A minibinder against a Streptomyces ricin B lectin domain-containing protein

A phenylalanine one place from the end of the target chain marks this site, which also takes in an open strand edge and a patch of hydrophobic side chains. The target is the ricin B lectin domain-containing protein of Streptomyces sp. MUSC 14, possibly just one domain of it.

Target sequence: MVAGSAAVAGSLLFMGTGTASAMPIPPGGGGTVSLHNEATGKCVDDSSYGLRDFGCQNPTGPYAGFQQFALSQQSDGTWVFQNVATGKCVDDSNYGLRDFGCQDQSGPYAGFQRFRFS

Starting binder, 91 residues: MNKYVIEFSKVKSIRLMLKIALGALEQKDEKEIEELVESGSRYKVPKEIRGKTITFYVTVRRDENGNLVLNIEPAESSKKIFDEIEKEESR

The predicted pose of the binder on its target:
């Protein structure tokens, strides 16, 4: 079992000051989401074909991880979506929304992989 | 192992799906979501899109695998404006 986000303090970083009084996604390695479009029957999917909408897979089957994303909250309150199967991150830059290698959060390109609601 | 399934009845843009999912999950902790499963109550996630506030309603259930399922749909009063925005986003 891989529990990369098993601890609330899994980040050495500055915990979300002022914005994260309650953690909406449990830290203990279980904070994954799948995103379903009910009108089309498709799910957000990442694979060697890239980030796309694809037919929803059985959530207990061998392909489920391609449609599951681990959420990790960063010190600034933003979130990174990492695909469970590919290990890649959702990335939004001048090249558009895509999968891309997860960037070092202290590096110059991490911002393209951080998402917030507001 | 906690898994969330976020179901969107009208949202097709992946970028928008990601952001609204965060809004739904940031507003309620797991205990509060569990209480919503039991009560059947829904909650609101207001999102500003292109200067207009679009209200999304979230209802919660558990599925057969034990996942927390959040169903997200635009409020009826916001539906027309949201449909127009989503058409423009998809062009």
């Amino acid at each position: 079992m891989v529990a990369g986000s098993a601890a609330v303090a899994g980040s050495l970083l500055f915990m979300g000051t002022g914005t994260a009084s309650a953690m909406p996604i449990p830290p203990g390695g279980g904070g994954t989401v799948s995103l379903h479009n009910e009108a089309t029957g498709k799910c957000v999917d990442d694979s060697s074909y890239g980030l796309r909408d694809f037919g929803c897979q059985n959530p207990t089957g061998p392909y489920a991880g391609f449609q599951q994303f681990a959420l990790s909250q960063q010190s600034d309150g933003t979130w990174v979506f990492q695909n469970v199967a590919t290990g890649k991150c959702v990335d939004d830059s001048n090249y558009g929304l895509r999968d891309f290698g997860c960037q070092d959060q202290s590096g110059p390109y991490a911002g393209f992989q951080r998402f917030r609601f507001s | 192992m906690n898994k969330y399934v976020i179901e969107f009845s009208k949202v097709k843009s992946i970028r928008l799906m990601l952001k609204i999912a965060l809004g739904a999950l940031e507003q309620k902790d797991e205990k509060e979501i569990e209480e919503l499963v039991e009560s059947g109550s829904r909650y609101k996630v207001p999102k500003e899109i292109r200067g207009k506030t679009i209200t999304f309603y979230v209802t919660v259930r558990r599925d057969e695998n034990g996942n927390l399922v959040l169903n997200i749909e635009p409020a009826e009063s916001s539906k027309k404006i949201f449909d127009e925005i989503e058409k423009e986003e998809s062009r």

All structures and binding effects described here are computed predictions, and none has been measured.

At the start, the binder's first strand pairs with the target's backbone from Thr32 to Glu38. Its first helix lies across target Leu35, Phe81, Leu97 and Phe115, and its second strand reaches that penultimate residue, target Phe117. Each mutant is compared with the parent, the best design so far. Residues belong to the binder unless marked as the target's.

Mutant 1. With leucine 18 to methionine and aspartate 29 to serine, binding is expected to increase. In the first helix, Met18 keeps target Phe81 and Phe115 and trades target Leu35 and Leu97 for Val90. Loop residue Ser29 forms a backbone hydrogen bond with target Ala22, where the aspartate only grazed target Met23 and Pro24. Either the flexible methionine or the newly anchored loop could be responsible, and both edits carry forward.

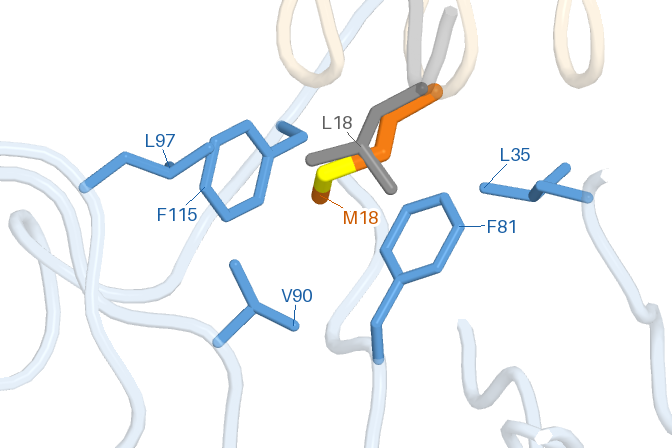
Leucine 18 (gray, old) to methionine (orange, new), with target Leu35, Phe81, Val90, Leu97 and Phe115 in blue. Dashes in these pictures mark polar contacts in a single prediction; the discussion ignores those that don't recur across predictions.

Mutant 2. The form with asparagine 2 to aspartate and glutamate 26 to aspartate is predicted to grip far less tightly. Asp2 keeps its strand pairing but loses the hydrogen bond to the backbone of target Pro24, plausibly because a carboxylate cannot donate one. The shorter Asp26 gives up faint contacts with target Ala22, Met23 and Trp79. The parent stays.

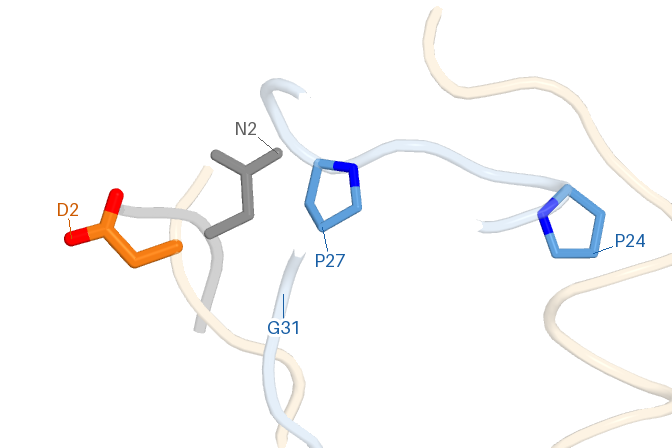
Asparagine 2 to aspartate, near target Pro24, Pro27 and Gly31.

Mutant 3. Together, tyrosine 4 to leucine, phenylalanine 8 to asparagine, arginine 15 to alanine and lysine 44 to arginine greatly hinder modelled binding. No reliable pose emerges, so new contacts cannot be read. Losing two aromatics from the pairing strand and the salt bridge to target Asp92 may contribute; Lys44 had no lasting contact.

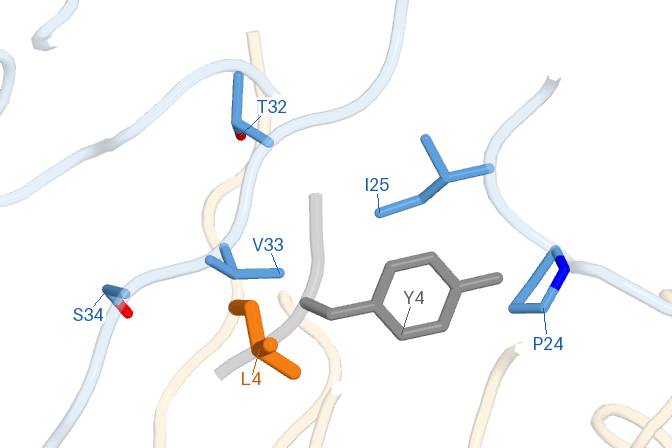
Tyrosine 4 to leucine, laid onto the parent's pose beside target Pro24, Ile25, Thr32, Val33 and Ser34.

Mutant 4. Leucine 25 to phenylalanine with isoleucine 33 to leucine, versus the parent: predicted binding is far weaker. Phe25 leaves target Met23 and Pro24 for Val33 and Leu71, while Leu33, Asn2 and Tyr4 all lose target Pro24. The larger ring may displace that target loop.

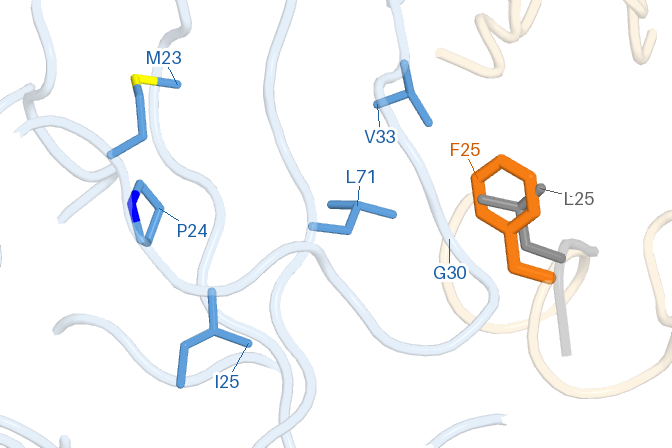
Leucine 25 to phenylalanine, among target Met23, Pro24, Val33 and Leu71.

Mutant 5. Should tyrosine 4 to phenylalanine, arginine 15 to isoleucine, methionine 18 to phenylalanine and lysine 47 to leucine be made, recognition is expected to deteriorate sharply. Phe18 spreads across the hydrophobic patch and Leu47 keeps target Phe117, but the pose changes. Phe4 loses its strand pairing, and Ile15 cannot form the salt bridge to target Asp92. Broader packing apparently does not compensate.

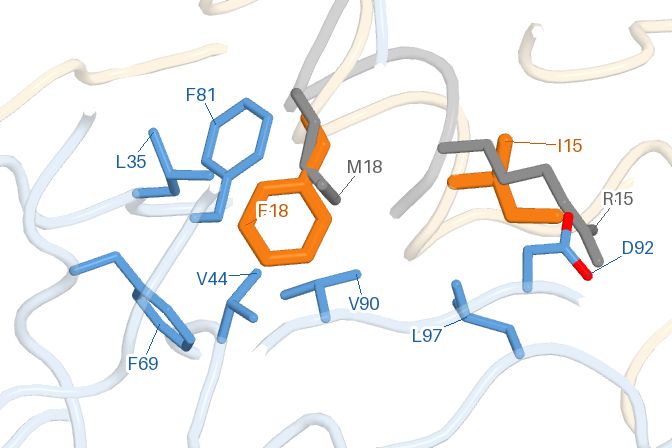
Methionine 18 to phenylalanine and arginine 15 to isoleucine, with target Leu35, Phe69, Phe81, Asp92 and Leu97.

Mutant 6. With asparagine 2 to lysine, glycine 23 to alanine, glutamine 27 to glutamate and lysine 47 to arginine, binding is expected to increase. Ala23 rests a methyl group on target Phe117, which glycine hardly reached, and Lys19 joins Arg47 against that ring. Lys2 keeps its strand pairing but loses the bond to target Pro24, and Glu27 makes no lasting contact. Alanine's packing and helix preference offer a likely, though unisolated, explanation. All four edits carry forward.

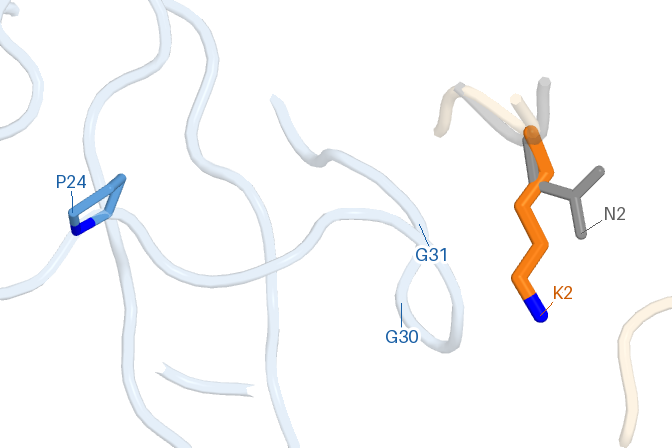
Asparagine 2 to lysine, near target Pro24, Gly30 and Gly31.

Mutant 7. The form with methionine 1 to isoleucine and methionine 17 to asparagine is predicted to hold the target far less tightly. Position 1 has no stable contact either way, which points toward the helix. There the shorter, polar Asn17 loses methionine's packing against target Asn37, and neighbouring Met18 loses target Leu97.

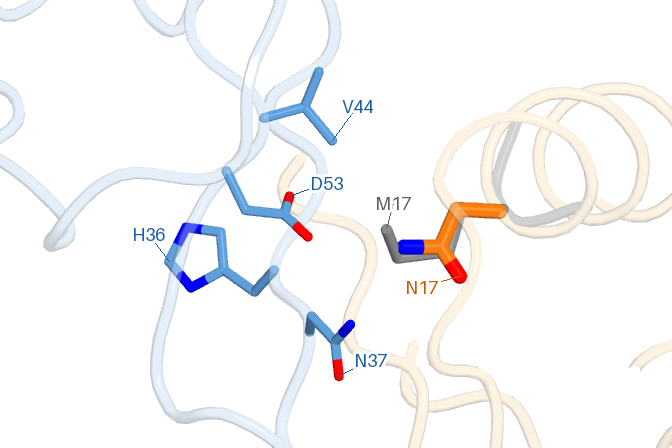
Methionine 17 to asparagine, with target His36, Asn37, Val44 and Asp53.

Mutant 8. For this binder, valine 5 to isoleucine, alanine 23 to glutamine and phenylalanine 56 to methionine strongly hinder computed binding. Ile5 still meets target His36 and Gln23 still meets target Phe117, but Met56, on the third strand, loses that ring. Met18 and Leu22 also shed contacts, so the bulkier glutamine may unsettle the helix.

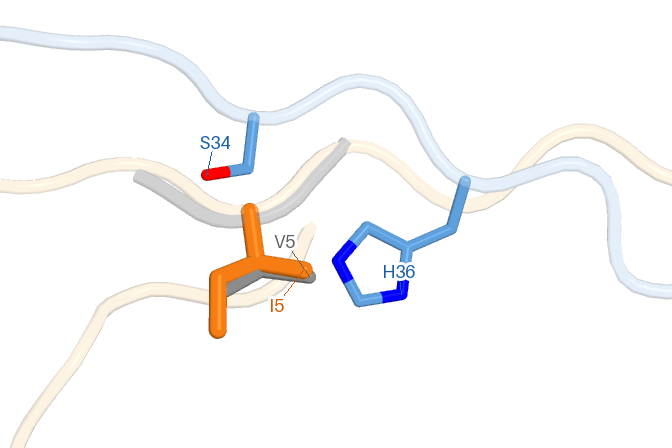
Valine 5 to isoleucine, beside target Ser34 and His36.

Mutant 9. Phenylalanine 8 to lysine with methionine 18 to isoleucine, against the parent: modelled binding is much weaker. The binder cannot be placed with confidence. Phe8 had paired with target His36 and Glu38, and Met18 had occupied the hydrophobic patch, so either a charge on the strand or a branched residue in the helix could be at fault.

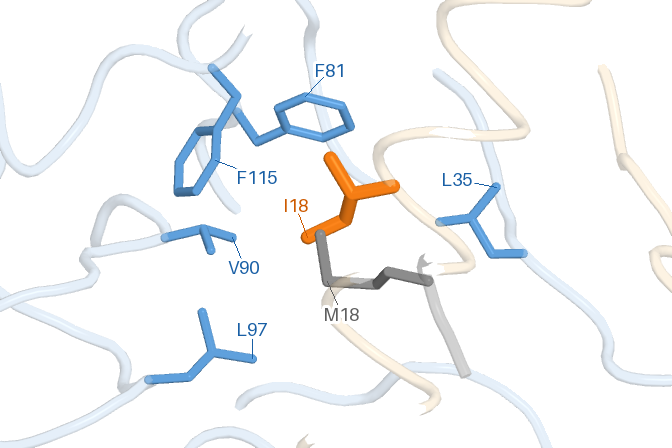
Methionine 18 to isoleucine, with target Leu35, Phe81, Val90, Leu97 and Phe115.

Mutant 10. Should lysine 2 to glutamine, valine 5 to isoleucine and isoleucine 49 to leucine be made, predicted recognition continues about unaltered. Gln2 keeps the backbone bond to target Thr32, and Ile5 stays on target His36, suggesting that Ile5 was not the main trouble in mutant 8. Leu49 gains target Phe117 while Ile14 loses target Arg52. The parent stays.

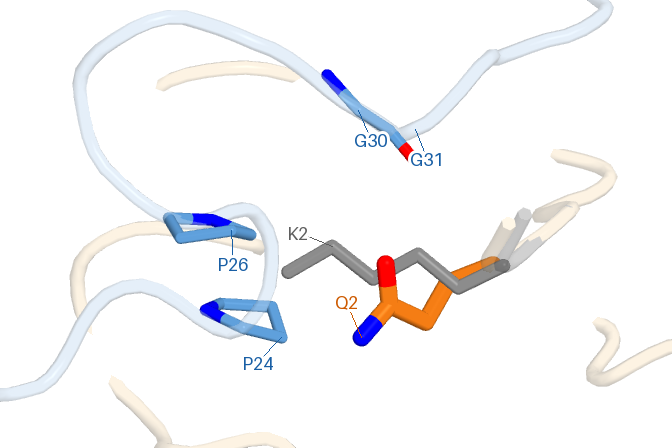
Lysine 2 to glutamine, near target Pro24, Pro26, Gly30 and Gly31.

Mutant 11. With isoleucine 6 to histidine, serine 9 to asparagine and arginine 15 to valine, binding is expected to fall steeply. Ile6 had lain against target Val33 and Leu35 while pairing with target Ser34 and His36. In the changed pose, neither His6 nor Asn9 holds a contact, and Val15 keeps target Leu97 without the salt bridge. A polar ring probably suits this hydrophobic strand position poorly.

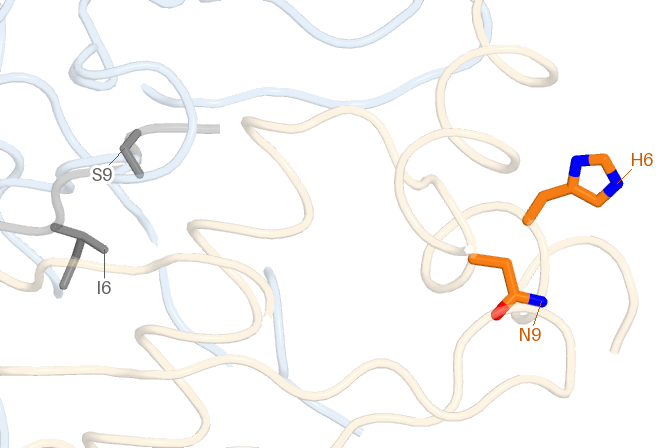
Isoleucine 6 to histidine and serine 9 to asparagine, with the parent laid onto the new pose and no target residue close enough to draw.

Mutant 12. The form with lysine 2 to asparagine, valine 5 to histidine, isoleucine 6 to arginine and valine 11 to tyrosine has a far looser predicted grip. The pose shifts, positions 2, 5 and 6 disengage, and Tyr4 loses its pairing. Tyr11 meets target Leu97 instead of bonding to target Asn37. Charge at position 6 may be what peels the strand away.

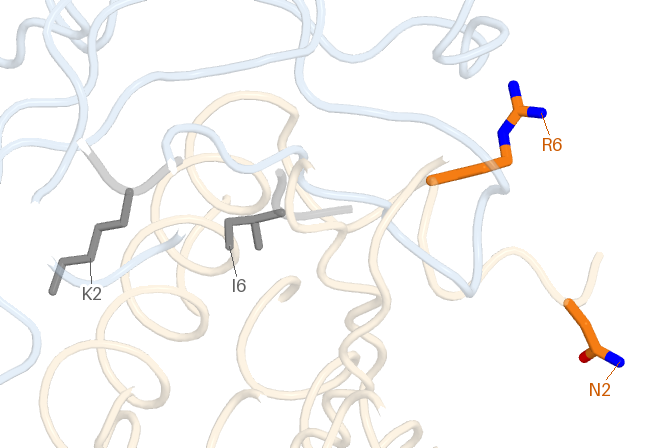
Isoleucine 6 to arginine and lysine 2 to asparagine, with the parent laid onto the new pose and no target residue in range.

Mutant 13. Glutamate 26 to leucine with phenylalanine 56 to leucine hinders predicted binding. Leu26 lies against target Trp79 and Phe117 but cannot accept the tryptophan's hydrogen bond as glutamate did. Leu56 loses target Phe117, as Met56 did. Either loss could outweigh the new packing.

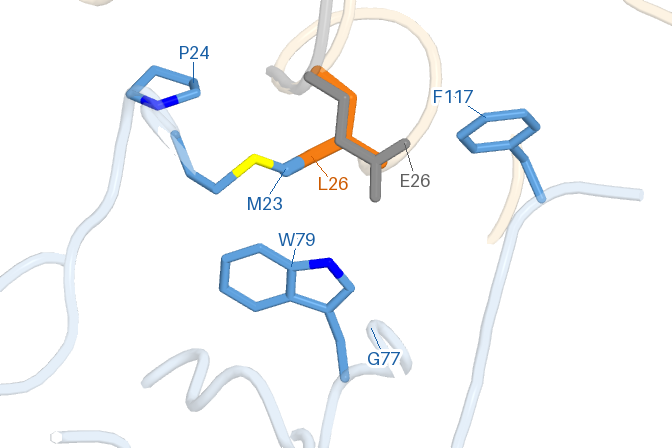
Glutamate 26 to leucine, with target Met23, Pro24, Trp79 and Phe117.

Mutant 14. Glutamate 7 to arginine, isoleucine 14 to tryptophan and asparagine 71 to methionine, versus the parent: computed binding is far weaker. Arg7 turns a like-charge approach to target Glu38 into a salt bridge, but Met71 loses the hydrogen bond to that same residue. Trp14 gives up target Arg52 and Asp53 for Leu51 and may be too bulky. Any benefit from the salt bridge is masked.

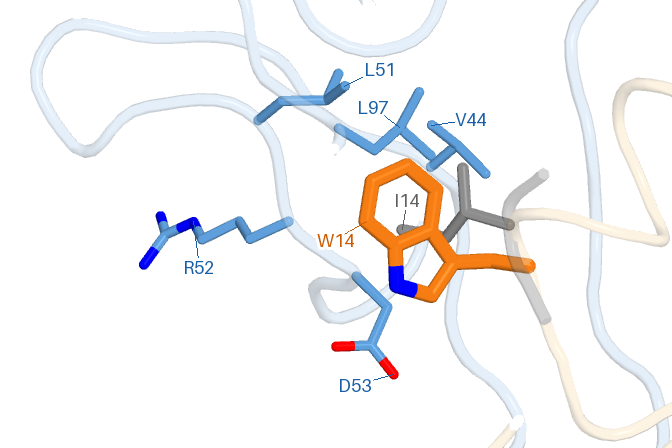
Isoleucine 14 to tryptophan, among target Val44, Leu51, Arg52, Asp53 and Leu97.

Mutant 15. With isoleucine 33 to leucine, isoleucine 49 to leucine and asparagine 71 to histidine, binding is expected to increase. Leu33 reaches target Pro24 and Leu49 reaches target Phe117, where neither isoleucine held a contact. His71 preserves the hydrogen bond to target Glu38, and Lys2 extends its pairing to target Gly30. Each leucine has appeared before without a gain, so context or His71 may matter. All three edits carry forward.

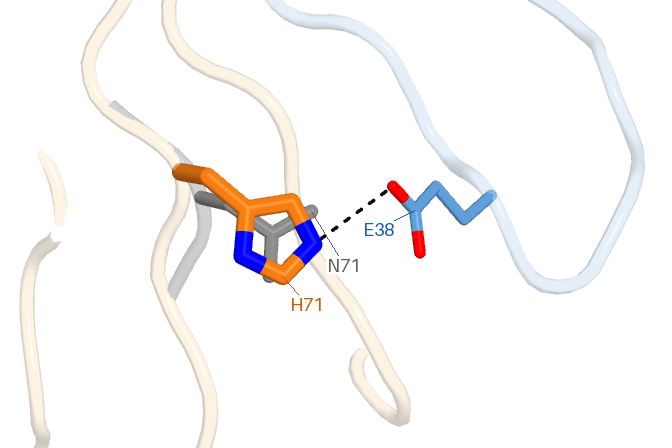
Asparagine 71 to histidine, beside target Glu38.

Mutant 16. The form with lysine 2 to tyrosine, isoleucine 6 to serine and asparagine 65 to serine is predicted to grip much less tightly. In a different pose, loop residue Ser65 bonds to the backbone of target Pro59, but Tyr2 and Ser6 lose their strand pairing. This again suggests that position 6 needs a hydrophobic side chain.

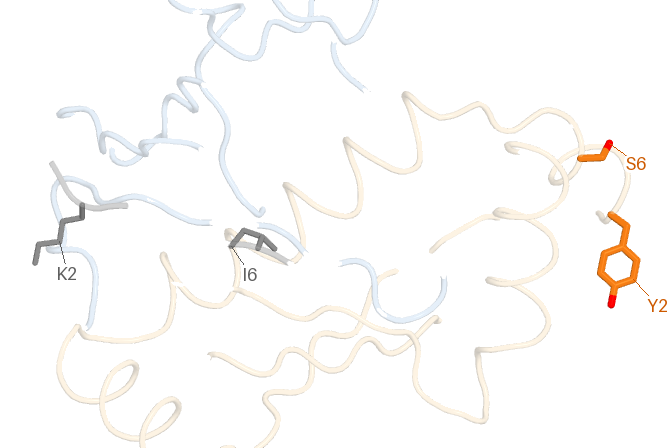
Isoleucine 6 to serine and lysine 2 to tyrosine, with the parent laid onto the new pose and no target residue nearby.

Mutant 17. Together, glutamate 7 to glutamine, methionine 17 to isoleucine, methionine 18 to phenylalanine and arginine 47 to glutamate hinder modelled binding. Gln7 removes the like charge near target Glu38, Ile17 moves from target Asn37 to Leu35, and Phe18 covers more of the hydrophobic patch. However, Glu47, Lys19, Ala23 and Leu49 all lose target Phe117, which probably outweighs those gains.

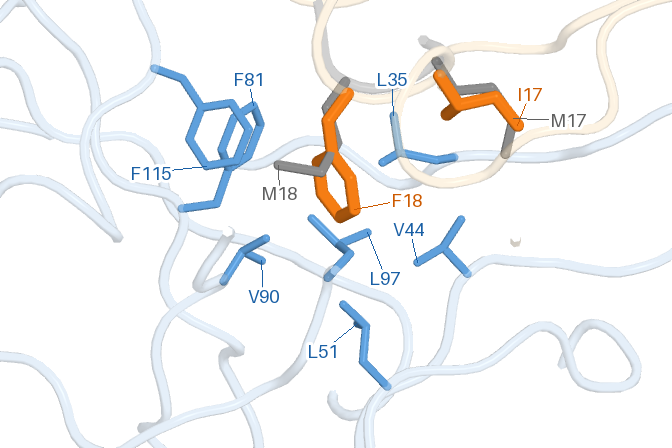
Methionine 18 to phenylalanine and methionine 17 to isoleucine, with target Leu35, Val44, Leu51, Phe81, Val90 and Leu97.

Mutant 18. Phenylalanine 8 to leucine with leucine 33 to valine, against the parent: predicted binding is weaker. Leu8 retains the strand pairing and target Leu35, and Met17 gains packing. The shorter Val33 loses target Pro24, as does Glu30, and Leu25 loses target Met23. A looser hold on that loop is a plausible cause.

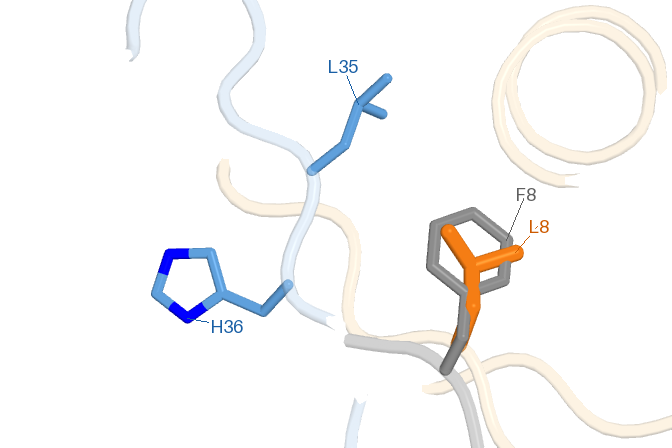
Phenylalanine 8 to leucine, beside target Leu35 and His36.

Mutant 19. Should lysine 19 to arginine, isoleucine 20 to leucine, alanine 23 to phenylalanine and leucine 25 to isoleucine be made, recognition is expected to deteriorate greatly. Arg19 and Phe23 still meet target Phe117, while Leu20 loses a faint contact with it. Ile25 leaves target Met23 and Pro24, and Leu22 loses target Arg116. Bulk at 23 or branching at 25 may disturb how the helix sits.

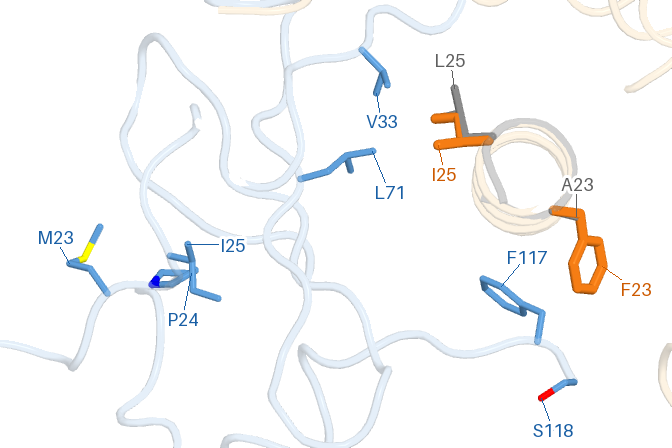
Leucine 25 to isoleucine and alanine 23 to phenylalanine, with target Met23, Pro24, Val33, Leu71 and Phe117.

The best design is mutant 15, which includes the edits of mutants 1 and 6. It is predicted to bind far better than the start, and its interface is modelled with confidence.

Final sequence: MKKYVIEFSKVKSIRLMMKIALAALEEKSEKELEELVESGSRYKVPRELRGKTITFYVTVRRDENGNLVLHIEPAESSKKIFDEIEKEESR

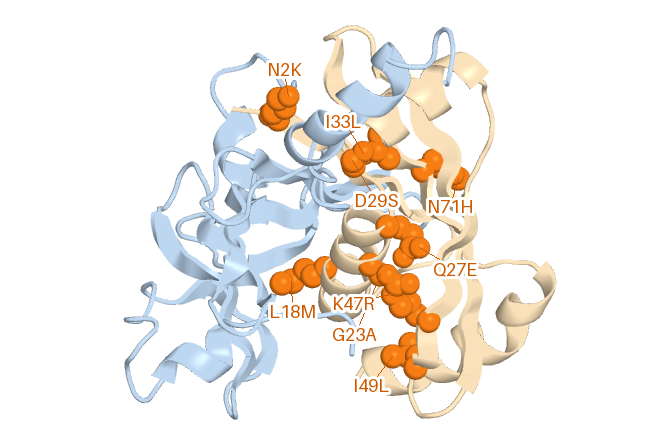
The final complex, with the target pale blue, the binder pale orange and side chains that differ from the start as orange spheres.

The predictions favor a binder whose first strand pairs with target Gly30 to Glu38 through positions 2, 4, 6 and 8, with hydrophobic Ile6 between aromatic Tyr4 and Phe8. In the first helix, they favor Ile14, Met17, Met18 and Leu22 over and beside the hydrophobic patch, with Arg15 bridging to target Asp92. Target Phe117 is best surrounded by a small Ala23, long Lys19 and Arg47, and Leu49. The target loop from Ala22 to Pro24 takes a backbone bond from Ser29 and leucine packing from positions 25 and 33, while target Glu38 takes a hydrogen bond from a polar residue at 71.

The predictions disfavor polar or charged residues at 6 and 8, bulky ones at 14 and 23, removal of Arg15, and extra packing at 18 that comes with loss of the strand pairing or of target Phe117. Every mutant combines several edits, so each of these preferences remains an inference.